# Designing a Nanobody Against an NTF2-Family Protein

## The target and its site

The target was a nuclear transport factor 2 (NTF2) family protein from Erythrobacteraceae, possibly one domain of a longer chain. Proteins of this family share a compact fold in which helices pack against a curved beta sheet.

Target sequence: MFSWLTKSRLQTARAFVEAMNGRDFAQIKNYLADDVRFIDSSGRELQSADKCLELFHRLLATAPDLQIEIGAIAERGNDILISGRSKTSTAELRGASQWRAKVEGGKIIEWQMYSNRLTPSLILLLMKDES

The site combined helical and loop residues. The helices supplied Glu54, His57, Arg58, Ala61 and Thr62, then Ala91, Glu92 and Leu93, and finally Leu124, Leu125 and Leu126. The loops added Pro64, Ser89, Thr90, Pro120, Lys128, Asp129 and Glu130. A binder therefore faced greasy leucines beside charges of both signs.

The binder was a nanobody, a single antibody domain that makes most of its contacts through three loops, CDR1 to CDR3. Residues were numbered sequentially along each chain, not by an antibody scheme.

Starting binder: EVQLVESGGGLVQPGGSLRLSCVGSGRIRGILRNGWYRQAPGQEPEFLARIWRPGITVYADSVKGRFTISRDLAKSTVYLQMDYLKPEDTAVYYCNAVIYGEPEPAWGQGTQVTVSS

Predicted starting complex, target first:
């Protein structure tokens, strides 16, 4: 019976960002809990790994040069706080950003974006179908 | 499979207006965004305008207030209204569509706009 620790919560959140930057969707999926909550900068939510993966596929398709540059990452209570920059030629997705993650059992159970820009909601931009 | 065809370019005097059209055909499903770009010979393409959804548009600073992007989904057409044209606006204008599930954006062939007195 193994009794040692798995990857730390901070390391899990960092690895998730690195998987996004590498477009490694197998690893992105591996780091998401089945019932993960994604909360965008406007407070809109998606639930489930499948919906989050769809959002991330759409995001990276429309901004293929998007890279998340971590400036600081710290654990505060049960949260992992990340500050950094989103780099891309798509201006409305670019700039200083903050994220909050909750990690349990090596998986992201909650991921929240913050932005102090007047950017539209990612969920609104990417997940609403035109009719 | 998806084809885009620009039209509406031409010769216009400074201060004039043109309306460009970009008509799409083929299997047009899951369009994430449309955009307009321009390119002078030997230069990199310059972003001009992008439309994500009706009412959600973004413009380059160089054209903000003068150019307007819009879309008519029933006609599968994206427009660029260009007002107060300047000689610096002379270029080939291209439209594109980023389509979910496609490896690359679809691009039109380009239409020439020449602003000269």
């Amino acid at each position: 019976m193994f009794s040692w620790l798995t990857k730390s919560r901070l390391q899990t959140a960092r690895a998730f960002v690195e998987a996004m930057n590498g477009r490694d969707f197998a690893q992105i999926k591996n780091y998401l809990a089945d019932d993960v909550r994604f909360i965008d900068s406007s407070g809109r939510e998606l639930q489930s790994a499948d919906k989050c993966l769809e959002l991330f596929h759409r995001l990276l398709a429309t901004a293929p040069d998007l890279q998340i540059e971590i400036g600081a990452i710290a654990e505060r209570g049960n949260d992992i706080l990340i500050s950094g920059r989103s780099k891309t030629s798509t201006a409305e997705l670019r700039g200083a950003s903050q994220w909050r993650a909750k990690v349990e059992g090596g998986k992201i159970i909650e991921w929240q974006m913050y932005s102090n820009r007047l950017t539209p909601s990612l969920i609104l931009l990417l997940m609403k179908d035109e009719s | 499979e998806v084809q885009l065809v620009e039209s509406g370019g031409g010769l216009v005097q400074p201060g004039g207006s043109l309306r460009l059209s970009c008509v799409g055909s083929g299997r047009i499903r899951g369009i994430l965004r449309n955009g307009w770009y321009r390119q002078a010979p030997g230069q990199e393409p310059e972003f001009l305008a992008r439309i994500w959804r009706p009412g959600i548009t973004v413009y380059a600073d160089s054209v903000k207030g003068r150019f307007t992007i819009s879309r008519d989904l029933a006609k599968s057409t994206v427009y660029l209204q260009m007002d107060y044209l300047k000689p610096e606006d002379t270029a080939v204008y291209y439209c594109n569509a980023v389509i979910y599930g496609e490896p690359e954006p679809a691009w039109g062939q380009g239409t020439q706009v020449t602003v000269s007195s």

The structures came from computer modelling, and the binding changes reflect how a structure prediction model judged each variant's interface; nothing was measured. The starting binder had no reliable predicted placement on the target. Each mutant was compared with the template, the best design so far.

## 1. Arg33 to Ser with Arg53 to Leu

This mutant carried Arg33 to Ser in CDR1 and Arg53 to Leu in CDR2. Predicted binding was reduced, so the template stayed as it was. Both substitutions removed a positive charge, one leaving a small polar side chain and the other a greasy one. Neither the template nor the mutant had a trustworthy modelled position, so no contacts could explain the drop.

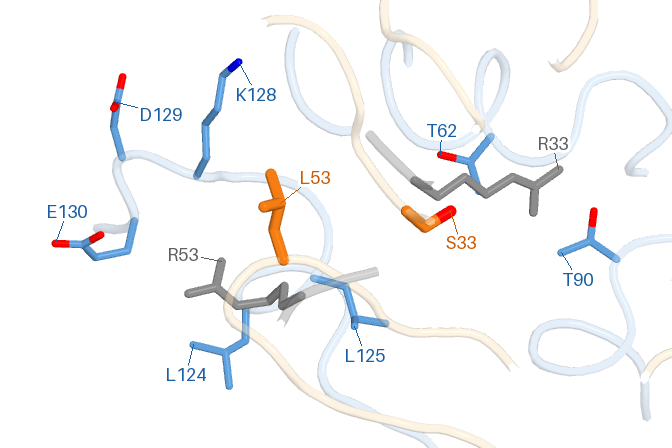
Close-up of binder substitutions Arg53 to Leu and Arg33 to Ser, old side chains gray and new ones orange, with target residues including Thr62, Leu125 and Asp129 in blue. These views use one predicted model apiece and draw its polar contacts as dashes; the discussion ignores those that don't recur across predictions.

## 2. Leu32 to Val

The single substitution was Leu32 to Val in CDR1. Predicted affinity was lower, and the template was kept. Valine is also hydrophobic but one carbon shorter, so the loss of reach may have mattered. That remained a guess, because the binder was still not placed reliably before or after the change.

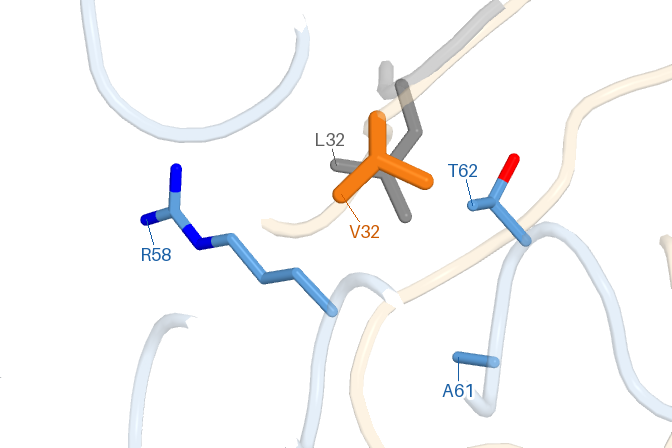
Close-up of binder substitution Leu32 to Val, with target residues Arg58, Ala61 and Thr62.

## 3. Pro54 to Ser with Val98 to Ala

Here Pro54 in CDR2 became Ser and Val98 in CDR3 became Ala. The mutant came out ahead in the prediction and became the new template. It also gained a confident modelled pose, in which Ser54 lay against target Leu125 and Ala98 against target Thr62. Both new side chains were small, which may have allowed a closer approach. The pair was tested together, so the gain could not be assigned to either one.

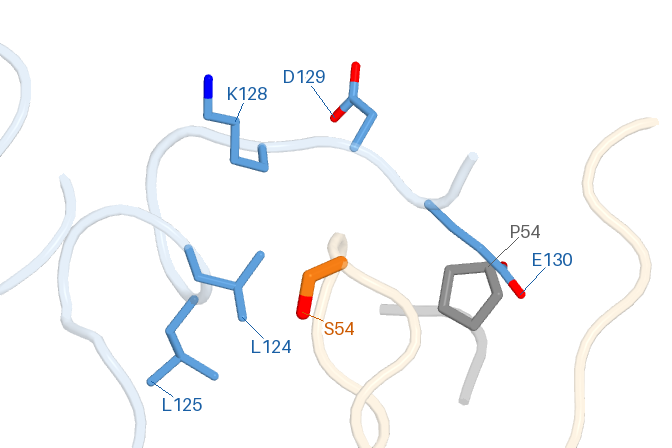
Close-up of binder substitution Pro54 to Ser, the old binder laid onto the new pose, with target residues Leu124, Leu125, Lys128, Asp129 and Glu130.

## 4. Leu32 to Ile with Ser54 to Val

This mutant combined Leu32 to Ile in CDR1 with Ser54 to Val in CDR2. Computed binding went down by a wide margin, and the template was retained. In the template, Leu32 had covered target Arg58 and Thr62, while Ser54 had rested on Leu125. The mutant lost its confident placement, and with it both sets of contacts. Valine is bulkier than serine and lacks its hydroxyl, which may have suited position 54 poorly, but the isoleucine could equally have been at fault.

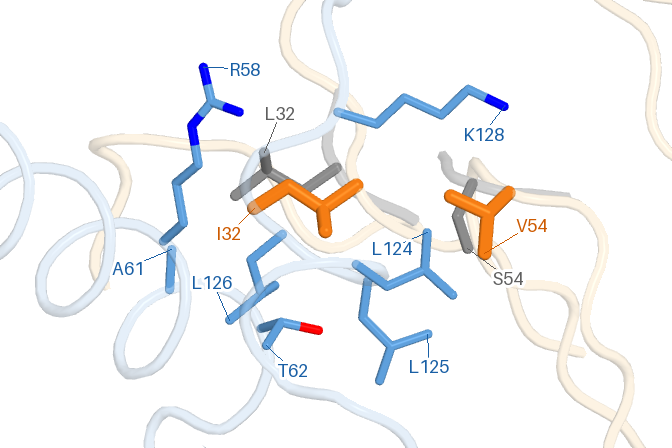
Close-up of binder substitutions Ser54 to Val and Leu32 to Ile, with target residues including Arg58, Thr62, Leu125 and Lys128.

## 5. Gly101 to Leu

The only substitution was Gly101 to Leu in CDR3. It was computed to be favorable, and the mutant became the template. Glycine, having no side chain, had made no lasting contact; leucine settled against target His57. The added hydrophobic surface probably accounted for the gain. Elsewhere, binder Arg53 now sat near target Arg58, a pairing of like charges that would not be expected to help.

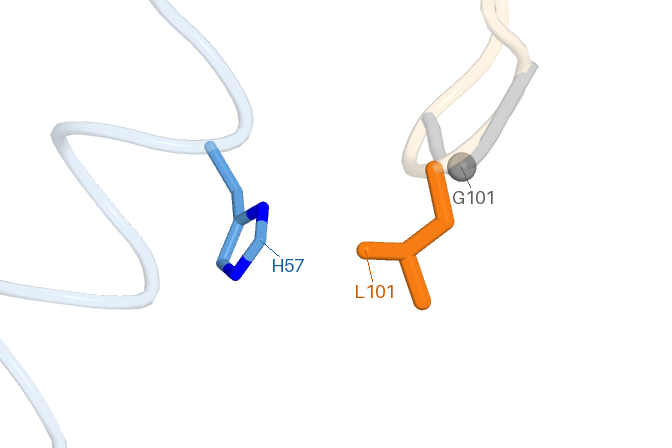
Close-up of binder substitution Gly101 to Leu, with target residue His57.

## 6. Trp52 to Phe with Ser54 to Ala

Two CDR2 residues changed, Trp52 to Phe and Ser54 to Ala. Predicted binding was essentially unchanged, and the template was not replaced. Trp52 had touched target Thr62, Thr90, Glu92, Leu125 and Leu126 and hydrogen-bonded to Glu92. Phe52 kept only Thr62, Glu92 and Leu125, without the hydrogen bond. Ala54 moved to Leu124, and its backbone hydrogen-bonded with the backbone of Lys128. Binder Leu32 and Arg33 lost their contact with Thr62, and Arg53 lost Asp129. The contacts alone did not show why so many losses cost nothing overall.

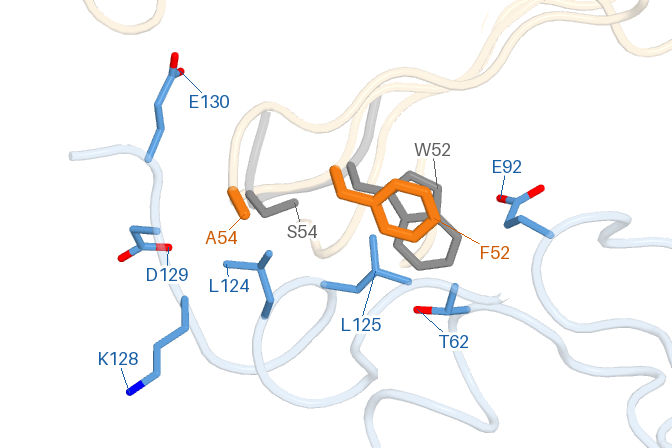
Close-up of binder substitutions Trp52 to Phe and Ser54 to Ala, with target residues including Thr62, Glu92, Leu124 and Lys128.

## 7. Arg33 to Ser with Ala98 to Val

Arg33 to Ser in CDR1 was paired with Ala98 to Val in CDR3. The mutant fell far behind in the prediction, and the template stood. Both original residues had met target Thr62: Arg33 by packing and by a hydrogen bond to its backbone, Ala98 by packing alone. The mutant had no dependable pose. Serine is much shorter than arginine and valine bulkier than alanine, so either change could have disturbed this spot.

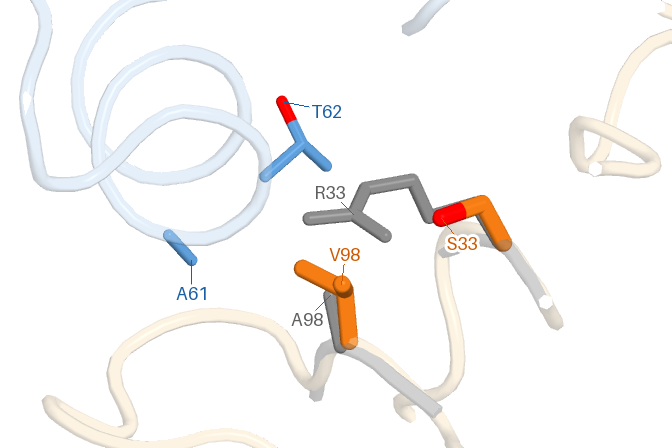
Close-up of binder substitutions Ala98 to Val and Arg33 to Ser, the variant laid onto the earlier design's pose, with target residues Ala61 and Thr62.

## 8. Arg33 to Leu with Ile99 to Val

This mutant carried Arg33 to Leu in CDR1 and Ile99 to Val in CDR3. Predicted binding was improved, and the mutant became the template. Leu33 gave up arginine's hydrogen bond to the backbone of Thr62 but still packed against that residue. Position 99 made only slight contact with target Ala61 before and after. Binder Arg50 also gained contact with Thr90, and Trp52 with Leu93. A hydrophobic side chain may have suited position 33 better than a charged one, though the two substitutions were not separated.

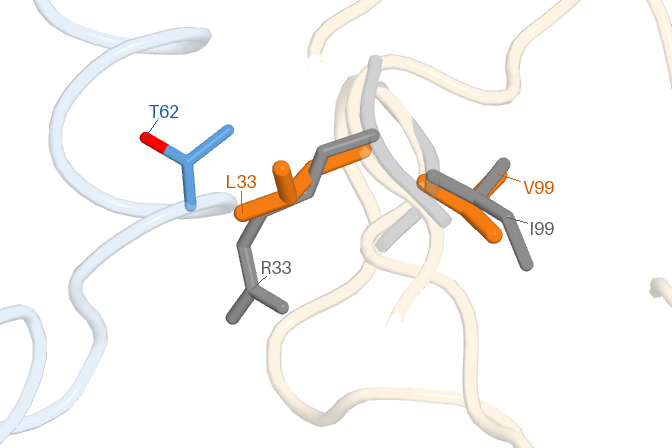
Close-up of binder substitutions Arg33 to Leu and Ile99 to Val, with target residue Thr62.

## 9. Leu32 to Phe with Pro103 to Leu

Leu32 to Phe in CDR1 came with Pro103 to Leu in CDR3. Computed binding dropped sharply, so the template was unchanged. Leu32 had packed against target Arg58 and Thr62, whereas Pro103 had no steady partner. The confident placement disappeared. Phenylalanine's larger ring may have been too big for the space leucine had filled, but the change at 103 clouded that reading.

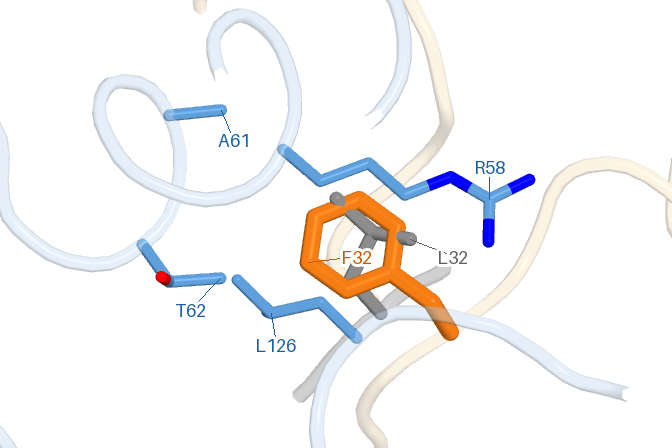
Close-up of binder substitution Leu32 to Phe, with target residues Arg58, Ala61, Thr62 and Leu126.

## 10. Arg29 to Ser with Arg53 to Tyr

The substitutions were Arg29 to Ser in CDR1 and Arg53 to Tyr in CDR2. Together they were computed to be strongly unfavorable, and the template was kept. Arg29 had made no steady contact, and Arg53 was noted only for sitting near the like charge of target Arg58. Removing that apparent clash did not help: the mutant lost its reliable pose. The template's contacts offered no explanation.

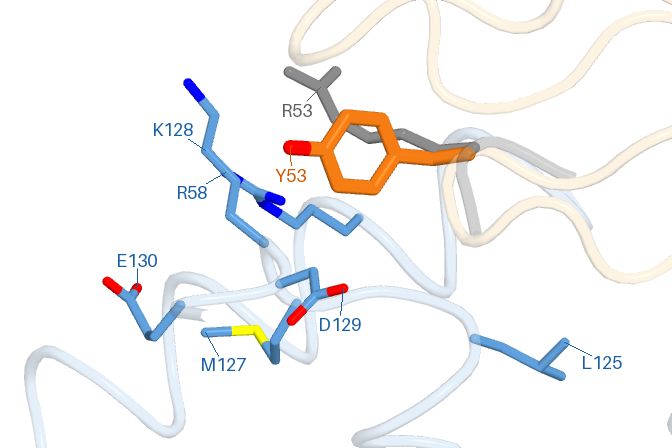
Close-up of binder substitution Arg53 to Tyr, with target residues including Arg58, Lys128, Asp129 and Glu130.

## 11. Arg53 to Lys with Ile56 to Val

Within CDR2, Arg53 became Lys and Ile56 became Val. Predicted affinity was about the same, and the template remained in place. Lys53 formed a salt bridge with target Asp129, and its backbone hydrogen-bonded with that of Glu130. Ile56 had touched Pro120, Leu124 and Leu125; the smaller Val56 kept only Leu125. The gain in charge pairing may have offset the lost hydrophobic contact.

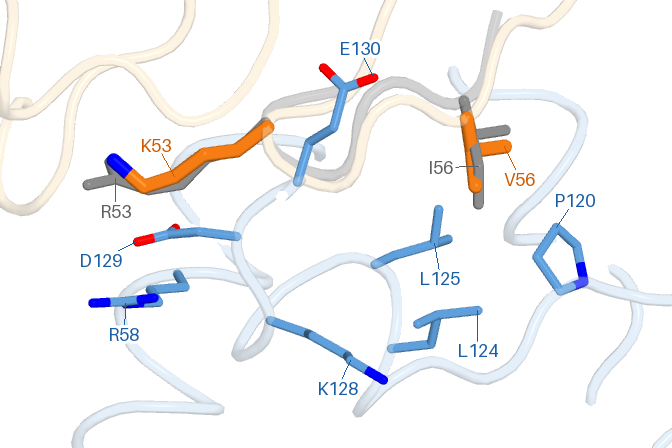
Close-up of binder substitutions Arg53 to Lys and Ile56 to Val, with target residues including Arg58, Pro120, Leu125 and Asp129.

## 12. Trp52 to Phe with Val58 to Thr

Trp52 to Phe and Val58 to Thr both fell in CDR2. The mutant came out behind in the prediction, leaving the template unaltered. Phe52 held on to target Glu92, Leu125 and Leu126 but lost Thr62, Thr90, Leu93 and the hydrogen bond to Glu92. Thr58 still packed against Glu92 and added a hydrogen bond to it. That polar gain evidently did not make up the deficit, perhaps because phenylalanine covers less surface than tryptophan.

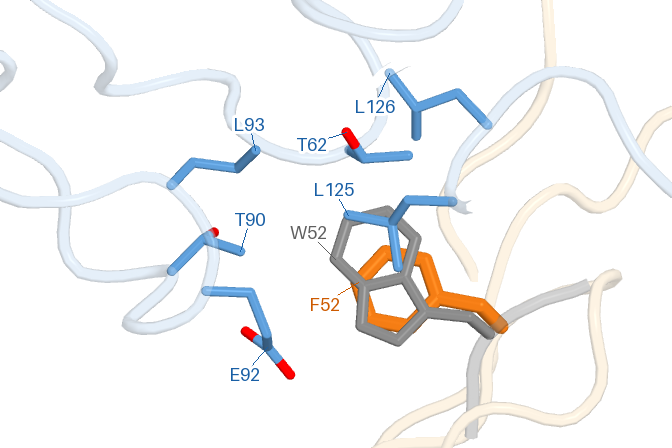
Close-up of binder substitution Trp52 to Phe, with target residues including Thr62, Glu92, Leu93 and Leu125.

## 13. Thr57 to Ile with Val58 to Pro

Neighboring CDR2 residues changed, Thr57 to Ile and Val58 to Pro. Computed binding went up, and the mutant became the template. Residue 57 had no steady target contact in either version, and Pro58 packed against target Glu92 just as Val58 had. Nearby, Ser54 gained a hydrogen bond to the backbone of Leu125, while Trp52 lost its hydrogen bond to Glu92. The substituted side chains gained no contacts of their own, so the source of the improvement stayed unclear.

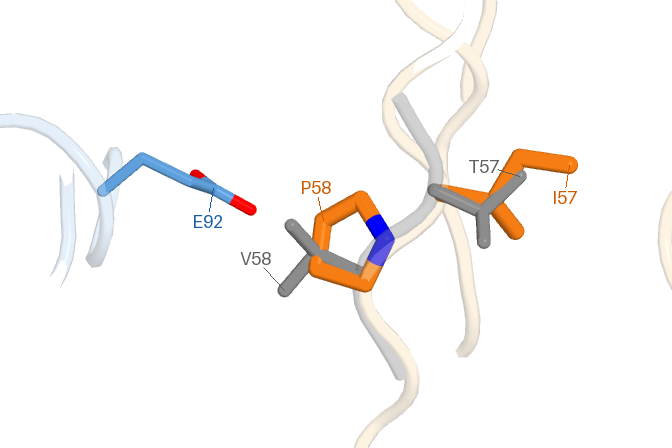
Close-up of binder substitutions Val58 to Pro and Thr57 to Ile, with target residue Glu92.

## 14. Ser54 to Tyr with Pro103 to Ala

Ser54 to Tyr in CDR2 was joined by Pro103 to Ala in CDR3. Predicted binding was reduced, and the template carried on. Tyr54 reached more of the target, touching Leu125, Leu126, Met127 and Lys128, but lost serine's hydrogen bond to the backbone of Leu125. Residue 103 grazed Pro64 either way. Trp52 regained its hydrogen bond to Glu92, while Arg53 lost its packing on Asp129 and its backbone pairing with Glu130. Tyrosine's bulk may have displaced its neighbor Arg53.

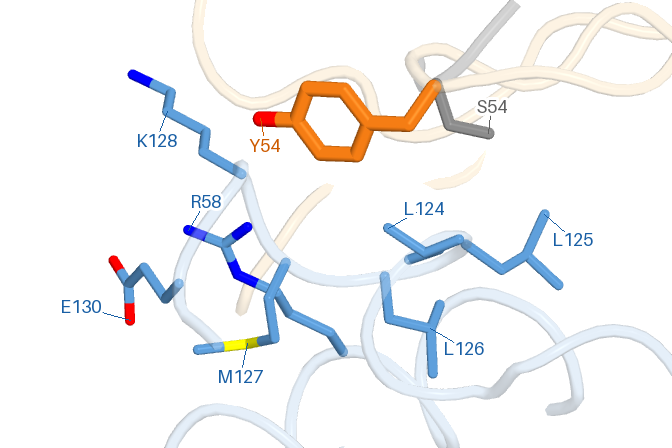
Close-up of binder substitution Ser54 to Tyr, with target residues including Leu125, Met127, Lys128 and Glu130.

## 15. Ile28 to Thr with Leu33 to Val

Two CDR1 substitutions were made, Ile28 to Thr and Leu33 to Val. The prediction showed no real difference in binding, and the template was retained. Residue 28 had no steady contact before or after, and Val33 still packed against target Thr62. Trp52 exchanged its contact with Leu93 for a hydrogen bond to Glu92. Keeping a hydrophobic side chain at 33 probably preserved what mattered there.

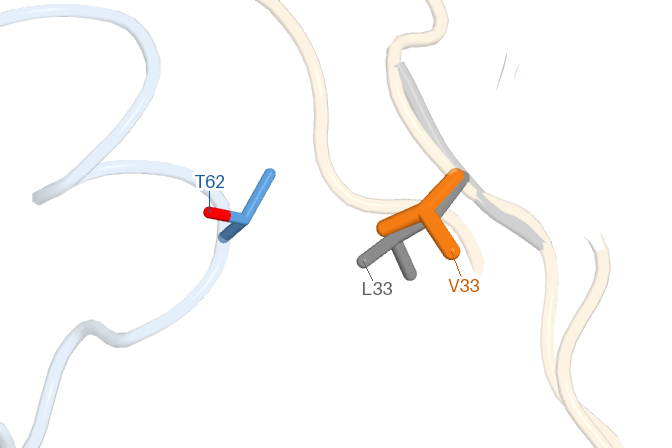
Close-up of binder substitution Leu33 to Val, with target residue Thr62.

## 16. Leu32 to Glu with Ser54 to Lys

This mutant placed charges in two loops, with Leu32 to Glu in CDR1 and Ser54 to Lys in CDR2. Predicted affinity was far lower, and the template was not replaced. Locally the contacts looked good: Glu32 kept Arg58 and Thr62 and added a salt bridge with Arg58, while Lys54 hydrogen-bonded to the backbone of Leu124 and packed against Leu125 and Lys128. Trp52 also hydrogen-bonded to Glu92. However, Arg53 lost its salt bridge with Asp129 and its backbone hydrogen bond with Glu130. Setting Lys54 beside the like charge of Lys128 may have contributed.

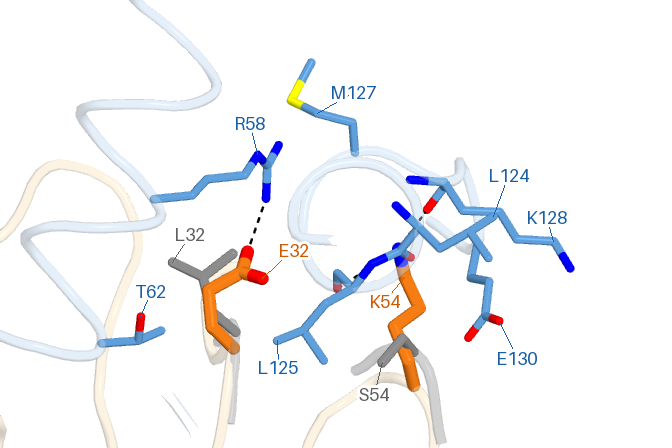
Close-up of binder substitutions Ser54 to Lys and Leu32 to Glu, with target residues including Arg58, Thr62, Leu124 and Lys128.

## 17. Arg53 to Gln with Leu101 to Trp

The substitutions were Arg53 to Gln in CDR2 and Leu101 to Trp in CDR3. The mutant was computed to be unfavorable, and the template was kept. Arg53 had bridged to target Asp129 and paired through its backbone with Glu130; Gln53 only brushed Arg58, Lys128 and Glu130. Trp101 lost the contact with His57 that Leu101 had made. Trp52 gained a hydrogen bond to Glu92, without rescuing the mutant. Uncharged glutamine cannot form a salt bridge, a likely part of the loss.

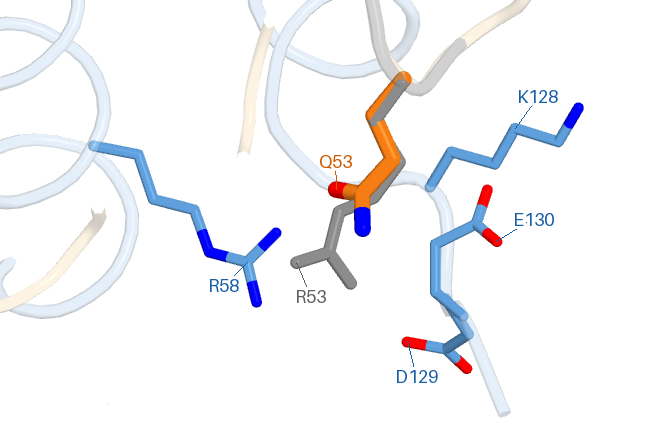
Close-up of binder substitution Arg53 to Gln, with target residues Arg58, Lys128, Asp129 and Glu130.

## The best design and what the site favored

The best design was the template from mutant 13, predicted to bind far better than the start. It carried Arg33 to Leu, Pro54 to Ser, Thr57 to Ile, Val58 to Pro, Val98 to Ala, Ile99 to Val and Gly101 to Leu.

Final binder: EVQLVESGGGLVQPGGSLRLSCVGSGRIRGILLNGWYRQAPGQEPEFLARIWRSGIIPYADSVKGRFTISRDLAKSTVYLQMDYLKPEDTAVYYCNAAVYLEPEPAWGQGTQVTVSS

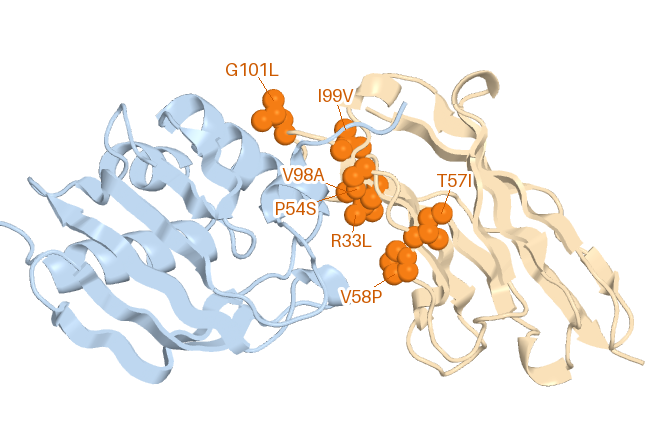
The whole final complex, target pale blue and binder pale orange, with the side chains that differ from the start shown as orange spheres.

The predictions favored a hydrophobic CDR1 edge against Arg58 and Thr62. Leucine was the best residue tried at 32, although only valine was tested there alone. At 33, leucine and valine performed alike, while serine appeared only in losing pairs.

In CDR2, Trp52 spanned Thr62, Glu92 and the leucines. Phenylalanine was neutral in one pair and worse in another, so tryptophan was the safer choice. Its hydrogen bond to Glu92 did not track with success. Position 53 favored a positive charge facing Asp129: lysine matched arginine, while leucine, tyrosine and glutamine all came in losing pairs. Position 54 favored a small side chain, serine or alanine, over valine, tyrosine or lysine. Ile56 supplied hydrophobic contact, and valine appeared tolerable. Isoleucine at 57 and proline at 58 helped as a pair.

In CDR3, small Ala98 suited Thr62, and Leu101 against His57 was the clearest single gain. Tyr100, near Glu54, His57 and Arg58, was never varied, nor were Arg50 and Arg71, which formed salt bridges with Glu92 and Glu130.

The predictions advised against bulk at 54, loss of positive charge at 53, and trading Leu32 for a charge or a larger ring. Because most substitutions were paired, these remained working rules, to be tested one position at a time.